A protein surface built largely from loops poses a mixed chemical problem. Nonpolar side chains lie beside charges and exposed backbone, and a partner must cover the former while compensating the latter for any water they lose. The target here, a DUF7793 domain-containing protein from Gammaproteobacteria, presents such a surface to an antibody Fv.

Target sequence: MEPLDTGKVSLCIEDGRYLHAVIYTNGELAEQDIKPVTDYLDRFTLPLPTLIVRKGRYAISIPVQIAMLQQTKRRLKAVAFLERDHKDVIMTRIAANTYFKDIPVKSFYDEEEAVNWLSQHFYQTPLLSDAQNSA

Starting Fv: VH: EVQLQQSGAELVRAGSSVKMSCKASGYTFTDHAMNWVKQRPGQGLEWIGYIKPYDGSAKYNEKFKGKTTLTVDKSSSTAYMQLRSLTSEDSAVYFCARENYGVIEGPMAYWGQGTTLTVSS VL: DISMTQGTSSLSARLGDRVTISCRASQDISKYLNWYQQKPDGTVSLLIYYASKLHSGVPSRFSGSGSGTDYSLTISTLEQEDIATYFCQQGNKSPATFGGGTKLEIK

Predicted complex (target, then binder):
Amino acid sequence: MEPLDTGKVSLCIEDGRYLHAVIYTNGELAEQDIKPVTDYLDRFTLPLPTLIVRKGRYAISIPVQIAMLQQTKRRLKAVAFLERDHKDVIMTRIAANTYFKDIPVKSFYDEEEAVNWLSQHFYQTPLLSDAQNSA
Amino acid sequence: EVQLQQSGAELVRAGSSVKMSCKASGYTFTDHAMNWVKQRPGQGLEWIGYIKPYDGSAKYNEKFKGKTTLTVDKSSSTAYMQLRSLTSEDSAVYFCARENYGVIEGPMAYWGQGTTLTVSS
Amino acid sequence: DISMTQGTSSLSARLGDRVTISCRASQDISKYLNWYQQKPDGTVSLLIYYASKLHSGVPSRFSGSGSGTDYSLTISTLEQEDIATYFCQQGNKSPATFGGGTKLEIK
């Protein structure tokens, strides 16, 4: 399955088990950014265990916050954030108490630790076939 | 042993509606999308759409939008397809077929036996 | 929509023959091609996925090959139970589409 790159966010499935999401914009996640991401996530039968990697310093517009509040538990199983500093952790605590309040959320400074925690939420059935993983 | 048991043959009048079922067993029903496929006599196969039992969302081939509604009942592990405003073009065998992986529109490893629909004038 | 063409709608062969069934896509489908068998009683089963991967439980006399737009299914040694109609199907772009089928008969 091909990765998605919106010019602000990149998405791919890692190891056939979880969504690897990189937010690299230094601007705003805006309303027009919603549909490409939700179209990608809707390619999957089940909500996805998700690693979010913060590369940019970004803002989240009110329409995007509303969309995440309304749609998260249909599309995301659990979210691990790979944080750079304490400002990122504060942003994660806000998300966990608002638009991610209905799913497990946890901060990490180390990717291996993040993926180990996220593995508790992996499905037994792979998200992709062996062929799709290697393509 | 994954099994998909479809409801019996239907003979219905043009202009009416019909609802057929596909009862799943041998796996976790909510883990896999369910596809529906049409086969007219002497013709090939047409993909109608799928439904995700996890959240009840469905996607339709544009050719079947307005004609079909896909639903699920999680408690009975049963998928349903309703066809409305029936015409002779709707006379066909209809299959349910399960997705193999967590991604949609992949290979369909398990098929029901088919439900024959005959639409009379 | 991606159209799928099976060039032969009917094919006759003898038991023990090597049989090849072809399938062509209207555009590159990047090996996202599956093969299905429909027995005379109407039963449908998956044989091959991703152009060449054998589905679990399928006899090794079945094989698939191809890339781009051109694909084929081969039965190395035809057996009586292989009497069926064979359909190719692409899963590269929505909507999923099927070939017209190739009916295989014994001479």

All structures and binding outcomes below are computational estimates, and none has been measured. The prefixes H: and L: mark the antibody's heavy and light chains, while unprefixed residues belong to the target. Numbering runs sequentially along each chain. Each mutant is made from, and compared with, the best design so far, called the baseline.

The replacement H:S57L, in CDR-H2, is predicted to be harmful. The serine has no stable target contact to lose, and the mutant cannot be placed reliably on the target, so contacts do not explain the result.

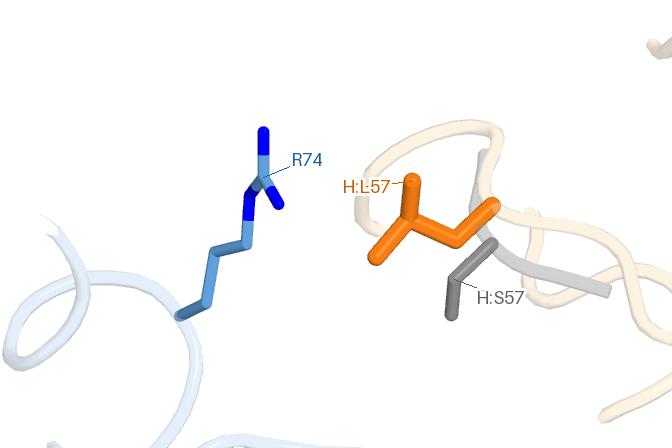
H:S57L beside Arg74, with the old side chain gray, the new one orange and target residues blue. Throughout, dashed lines are the polar contacts of just the one model drawn; the description keeps to bonds found in a majority of the models.

L:Y32F, in CDR-L1, gives a much poorer predicted binder. The tyrosine only grazes Met1, Gln132 and Ala135. Its hydroxyl may matter, but the modelled complex is too uncertain to show how.

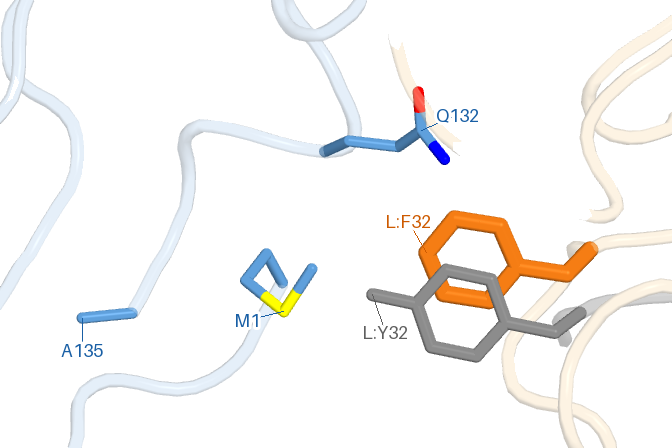
L:Y32F with Met1, Gln132 and Ala135.

The pair H:D31I/H:Y101L is predicted to be very harmful. In the baseline, H:Asp31 of CDR-H1 rests against Leu46, and H:Tyr101 of CDR-H3 against Leu128 and Ser129. The mutant has no dependable binding geometry, and neither replacement can be blamed alone.

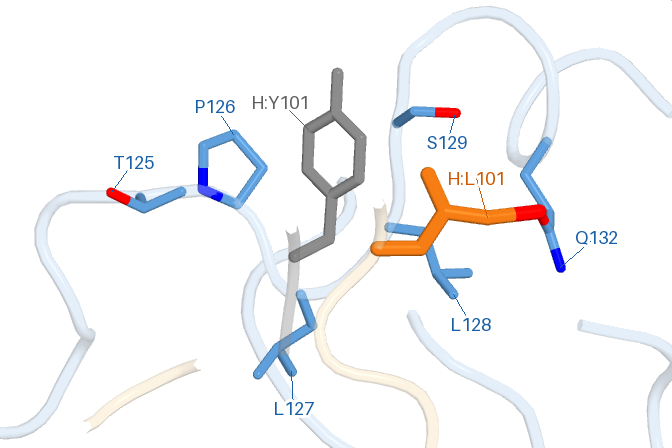
H:Y101L beside the target stretch from Thr125 to Ser129.

With H:D31W/H:H32L, predicted binding is much poorer. The original CDR-H1 residues touch Leu46 and Thr125, respectively. A bulky indole might crowd this patch, although the positions of the new side chains remain uncertain.

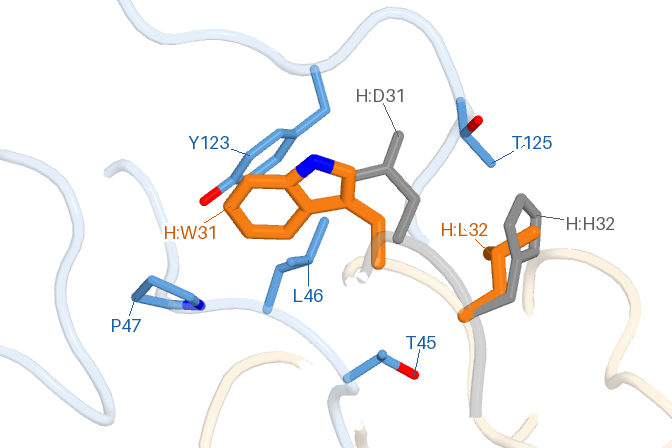
H:D31W/H:H32L laid onto the baseline pose, near Leu46, Tyr123 and Thr125.

H:I104F, in CDR-H3, is also predicted to be very harmful. The isoleucine lies against Arg43, and their backbones share a hydrogen bond. No reliable pose emerges for the mutant; a rigid ring may be too large for so close an approach.

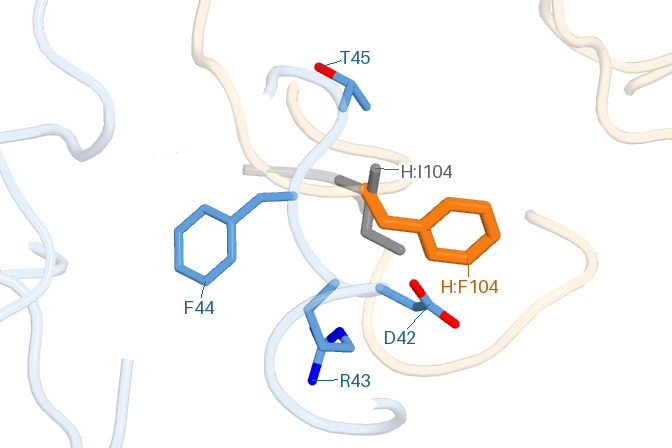
H:I104F with Asp42, Arg43, Phe44 and Thr45.

The mutant H:Y54F/H:Y101R is a far poorer predicted binder. It removes a hydroxyl from the CDR-H2 ring covering Leu46 and Pro47, and substitutes a charged chain for the ring beside Leu128. Without a trustworthy model of the complex, the cause stays open.

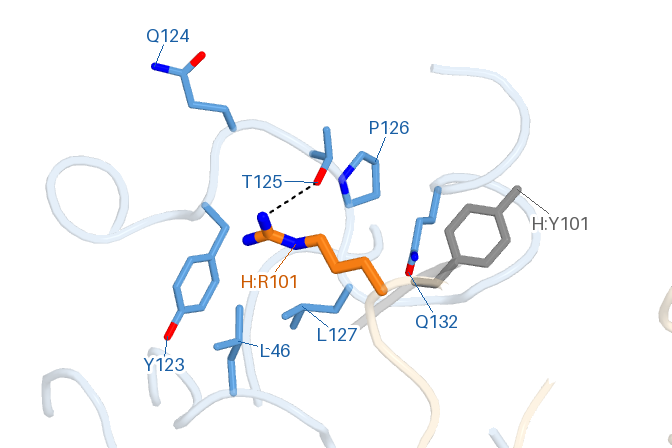
H:Y101R with Leu46 and the target stretch from Tyr123 to Leu127.

Combining H:Y101H/L:Y32I is predicted to be harmful. The heavy-chain tyrosine against Leu128 and Ser129 becomes a smaller polar ring, while the peripheral light-chain tyrosine becomes aliphatic. Again the new contacts cannot be assigned, and the starting Fv remains the baseline.

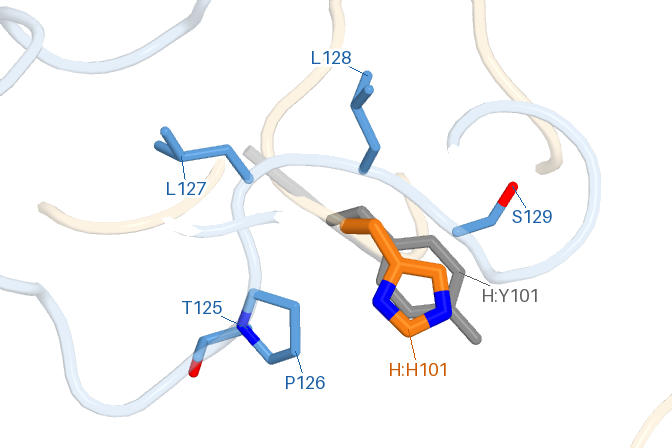
H:Y101H beside target residues Thr125 to Ser129.

H:V103I, in CDR-H3, yields a better predicted binder. Isoleucine keeps valine's contacts with Phe44 and Leu128 and its backbone hydrogen bond to Leu127, and also reaches Met1. The added carbon plausibly fills spare room in this nonpolar cluster while preserving the β-branching that suits an extended backbone. Elsewhere, H:Asp55 gains a salt bridge to Arg74, the H:Ala33 backbone bonds to Thr45, and H:Tyr101 meets Pro126. This mutant becomes the baseline.

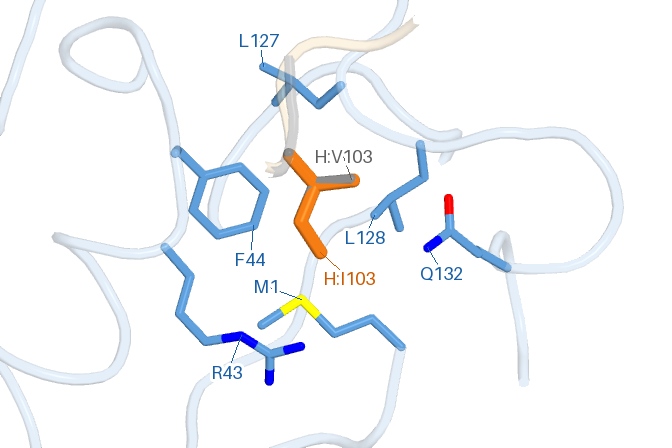
H:V103I among Met1, Phe44, Leu127 and Leu128.

The double replacement H:Y101F/H:I104S is predicted to be very helpful. In a shifted pose, H:Phe101 stays against Leu128 and Ser129, exchanges Pro126 for Asp130, and forms a backbone hydrogen bond with Leu128. H:Ser104 gives up isoleucine's packing against Arg43, Phe44 and Thr45, but keeps the backbone bond to Arg43 and adds hydrogen bonds to Thr45.

A small polar residue may suit this loop better, though the two replacements are not tested separately. H:Glu99 and H:Asn100 also gain bonds to Thr45 and Asp130, respectively, while CDR-H1 loses contacts with Thr45 and Leu46. Both replacements are carried forward.

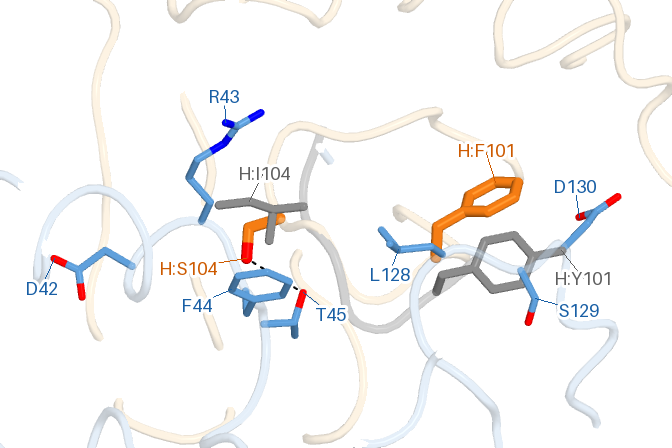
H:Y101F/H:I104S with Arg43, Thr45, Leu128, Ser129 and Asp130.

H:E99H/L:G91E makes a much poorer predicted binder. In CDR-H3, histidine loses glutamate's hydrogen bond to Thr45 and finds no lasting partner. In CDR-L3, where glycine skims Arg43, the new glutamate merely brushes Gln132. The pose moves, and although some backbone bonds form, those from H:Asn100 to Asp130 and from H:Phe101 to Leu128 are among the contacts lost.

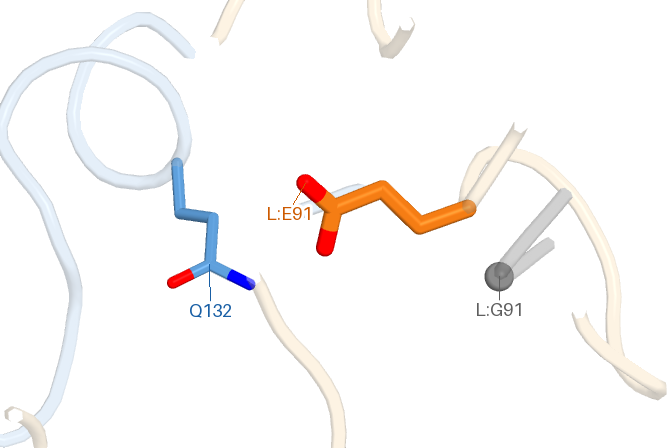
L:G91E near Gln132.

Together, H:S57L/H:G102L are predicted to be helpful. H:Gly102 holds Thr45 through its backbone alone. Leucine retains that hold, adds backbone bonds to Pro126 and Leu127, and settles against Leu46, Tyr123, Thr125 and Leu127, apparently filling a space between two target loops. H:Leu57 lies against Asp42, whereas the serine hardly reaches Arg74.

The pose shifts again, restoring the contact of H:Asp31 with Leu46 but giving up the hydrogen bonds of H:Glu99, H:Asn100 and H:Phe101. The contacts suggest a larger role for H:Leu102, yet H:S57L is tested alone only in the starting Fv, so credit remains with the pair. Both enter the baseline.

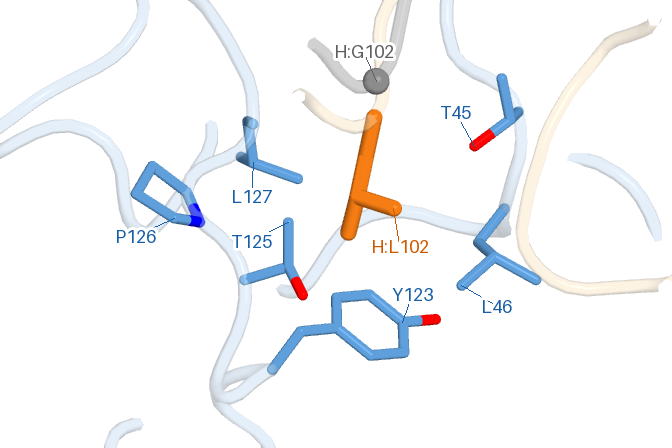
H:G102L with Thr45, Leu46, Tyr123, Thr125, Pro126 and Leu127.

For H:D31M/H:I103P, the prediction is much poorer binding. Methionine keeps the Leu46 contact and reaches Tyr123, but lacks aspartate's backbone bond to Thr45. Proline retains only Phe44 among isoleucine's partners. Having no amide hydrogen, it probably disrupts the backbone pairing: the bond from this position to Leu127 disappears, as do those from H:Leu102 to Pro126 and Leu127.

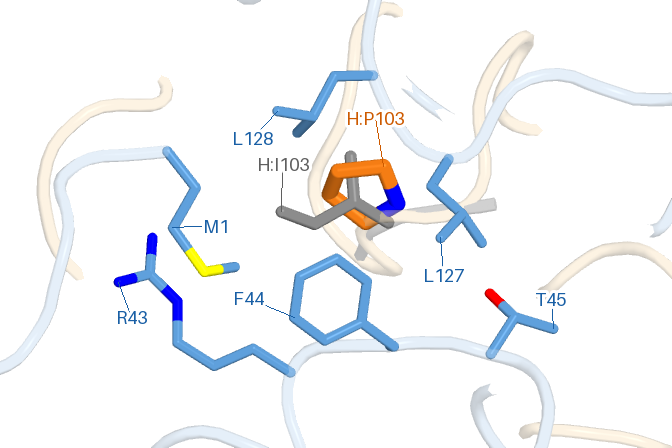
H:I103P with Met1, Arg43, Phe44, Leu127 and Leu128.

The CDR-H2 replacement H:K52T is predicted to be very harmful. Lysine donates hydrogen bonds to the backbone of Asp42 and Phe44. Threonine still touches Thr45 but seems too short to make those bonds. H:Asp31 and H:Asp55 lose contacts too, and new ones from H:His32 to Thr125 do not compensate.

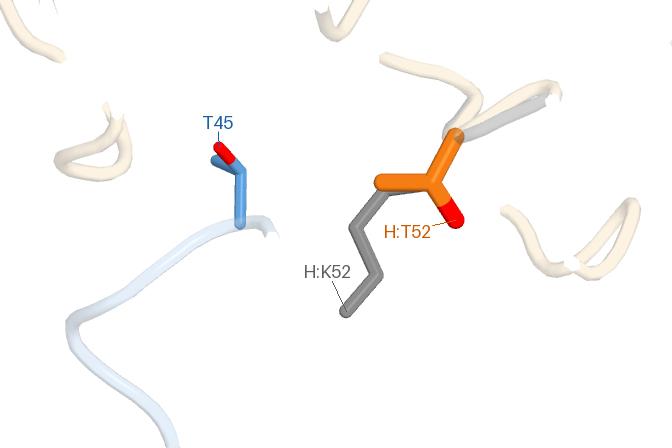
H:K52T beside Thr45, with the old binder laid onto the new pose.

H:D31G/H:P107Y produces a far poorer predicted binder. Glycine preserves the backbone bond to Thr45 but no longer covers Leu46. In CDR-H3, tyrosine keeps proline's contact with Ser129 and adds a hydrogen bond to it. Further bonds appear nearby, while the light chain loses contacts with Met1 and Glu2, suggesting that extra surface hydrogen bonds need not repay lost packing.

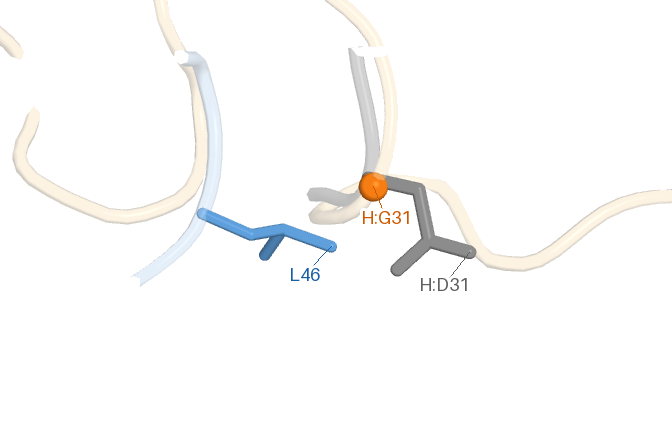
H:D31G beside Leu46.

The combination H:L57P/H:L102M is predicted to be very harmful. Proline loses leucine's contact with Asp42 and only brushes Arg74, from which H:Asp55 loses its packing. Methionine touches the same residues as H:Leu102 but lacks the backbone bond to Pro126. These modest changes hardly explain so large an effect; strain from proline or the flexibility of methionine may contribute.

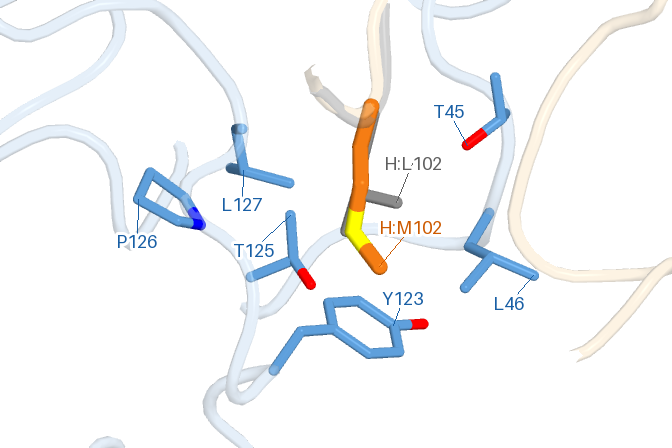
H:L102M with Leu46, Tyr123, Thr125, Pro126 and Leu127.

The best design overall therefore carries H:S57L/H:Y101F/H:G102L/H:V103I/H:I104S. It is a far better predicted binder than the starting Fv, and its interface is modelled with confidence.

Final Fv: VH: EVQLQQSGAELVRAGSSVKMSCKASGYTFTDHAMNWVKQRPGQGLEWIGYIKPYDGLAKYNEKFKGKTTLTVDKSSSTAYMQLRSLTSEDSAVYFCARENFLISEGPMAYWGQGTTLTVSS VL: DISMTQGTSSLSARLGDRVTISCRASQDISKYLNWYQQKPDGTVSLLIYYASKLHSGVPSRFSGSGSGTDYSLTISTLEQEDIATYFCQQGNKSPATFGGGTKLEIK

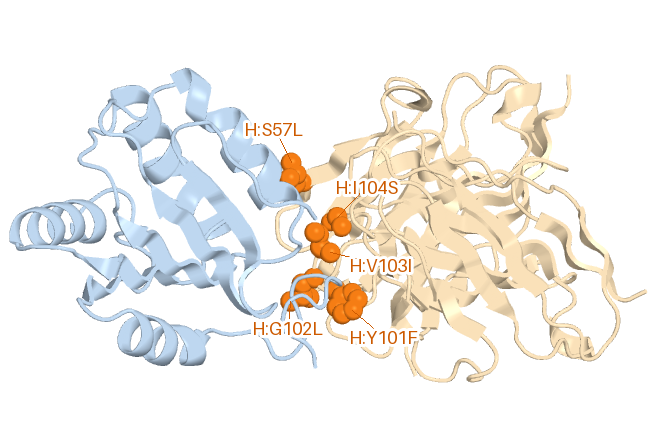
The final complex, with the target pale blue, the binder pale orange and side chains that differ from the start as orange spheres.

Against this target, the predictions favor a CDR-H3 whose backbone bonds both to the Arg43–Thr45 segment and to Pro126 and Leu127. Its preferred side chains are phenylalanine at H:101, leucine at H:102 between Leu46 and Tyr123, isoleucine at H:103 against Met1, Phe44 and Leu128, and a small polar serine at H:104. Of these, only the isoleucine's benefit is isolated.

Around this core, the models favor a long hydrogen-bond donor at H:52, an aromatic ring at H:54 over Leu46 and Pro47, and an acid at H:55 facing Arg74. Leucine at H:57 is supported only alongside H:Leu102. L:Tyr32 is best kept, and so is H:Asp31, although it is changed only in pairs. The predictions argue against phenylalanine at H:104, a short side chain at H:52 and, on the evidence of double mutants, proline at H:57 or H:103.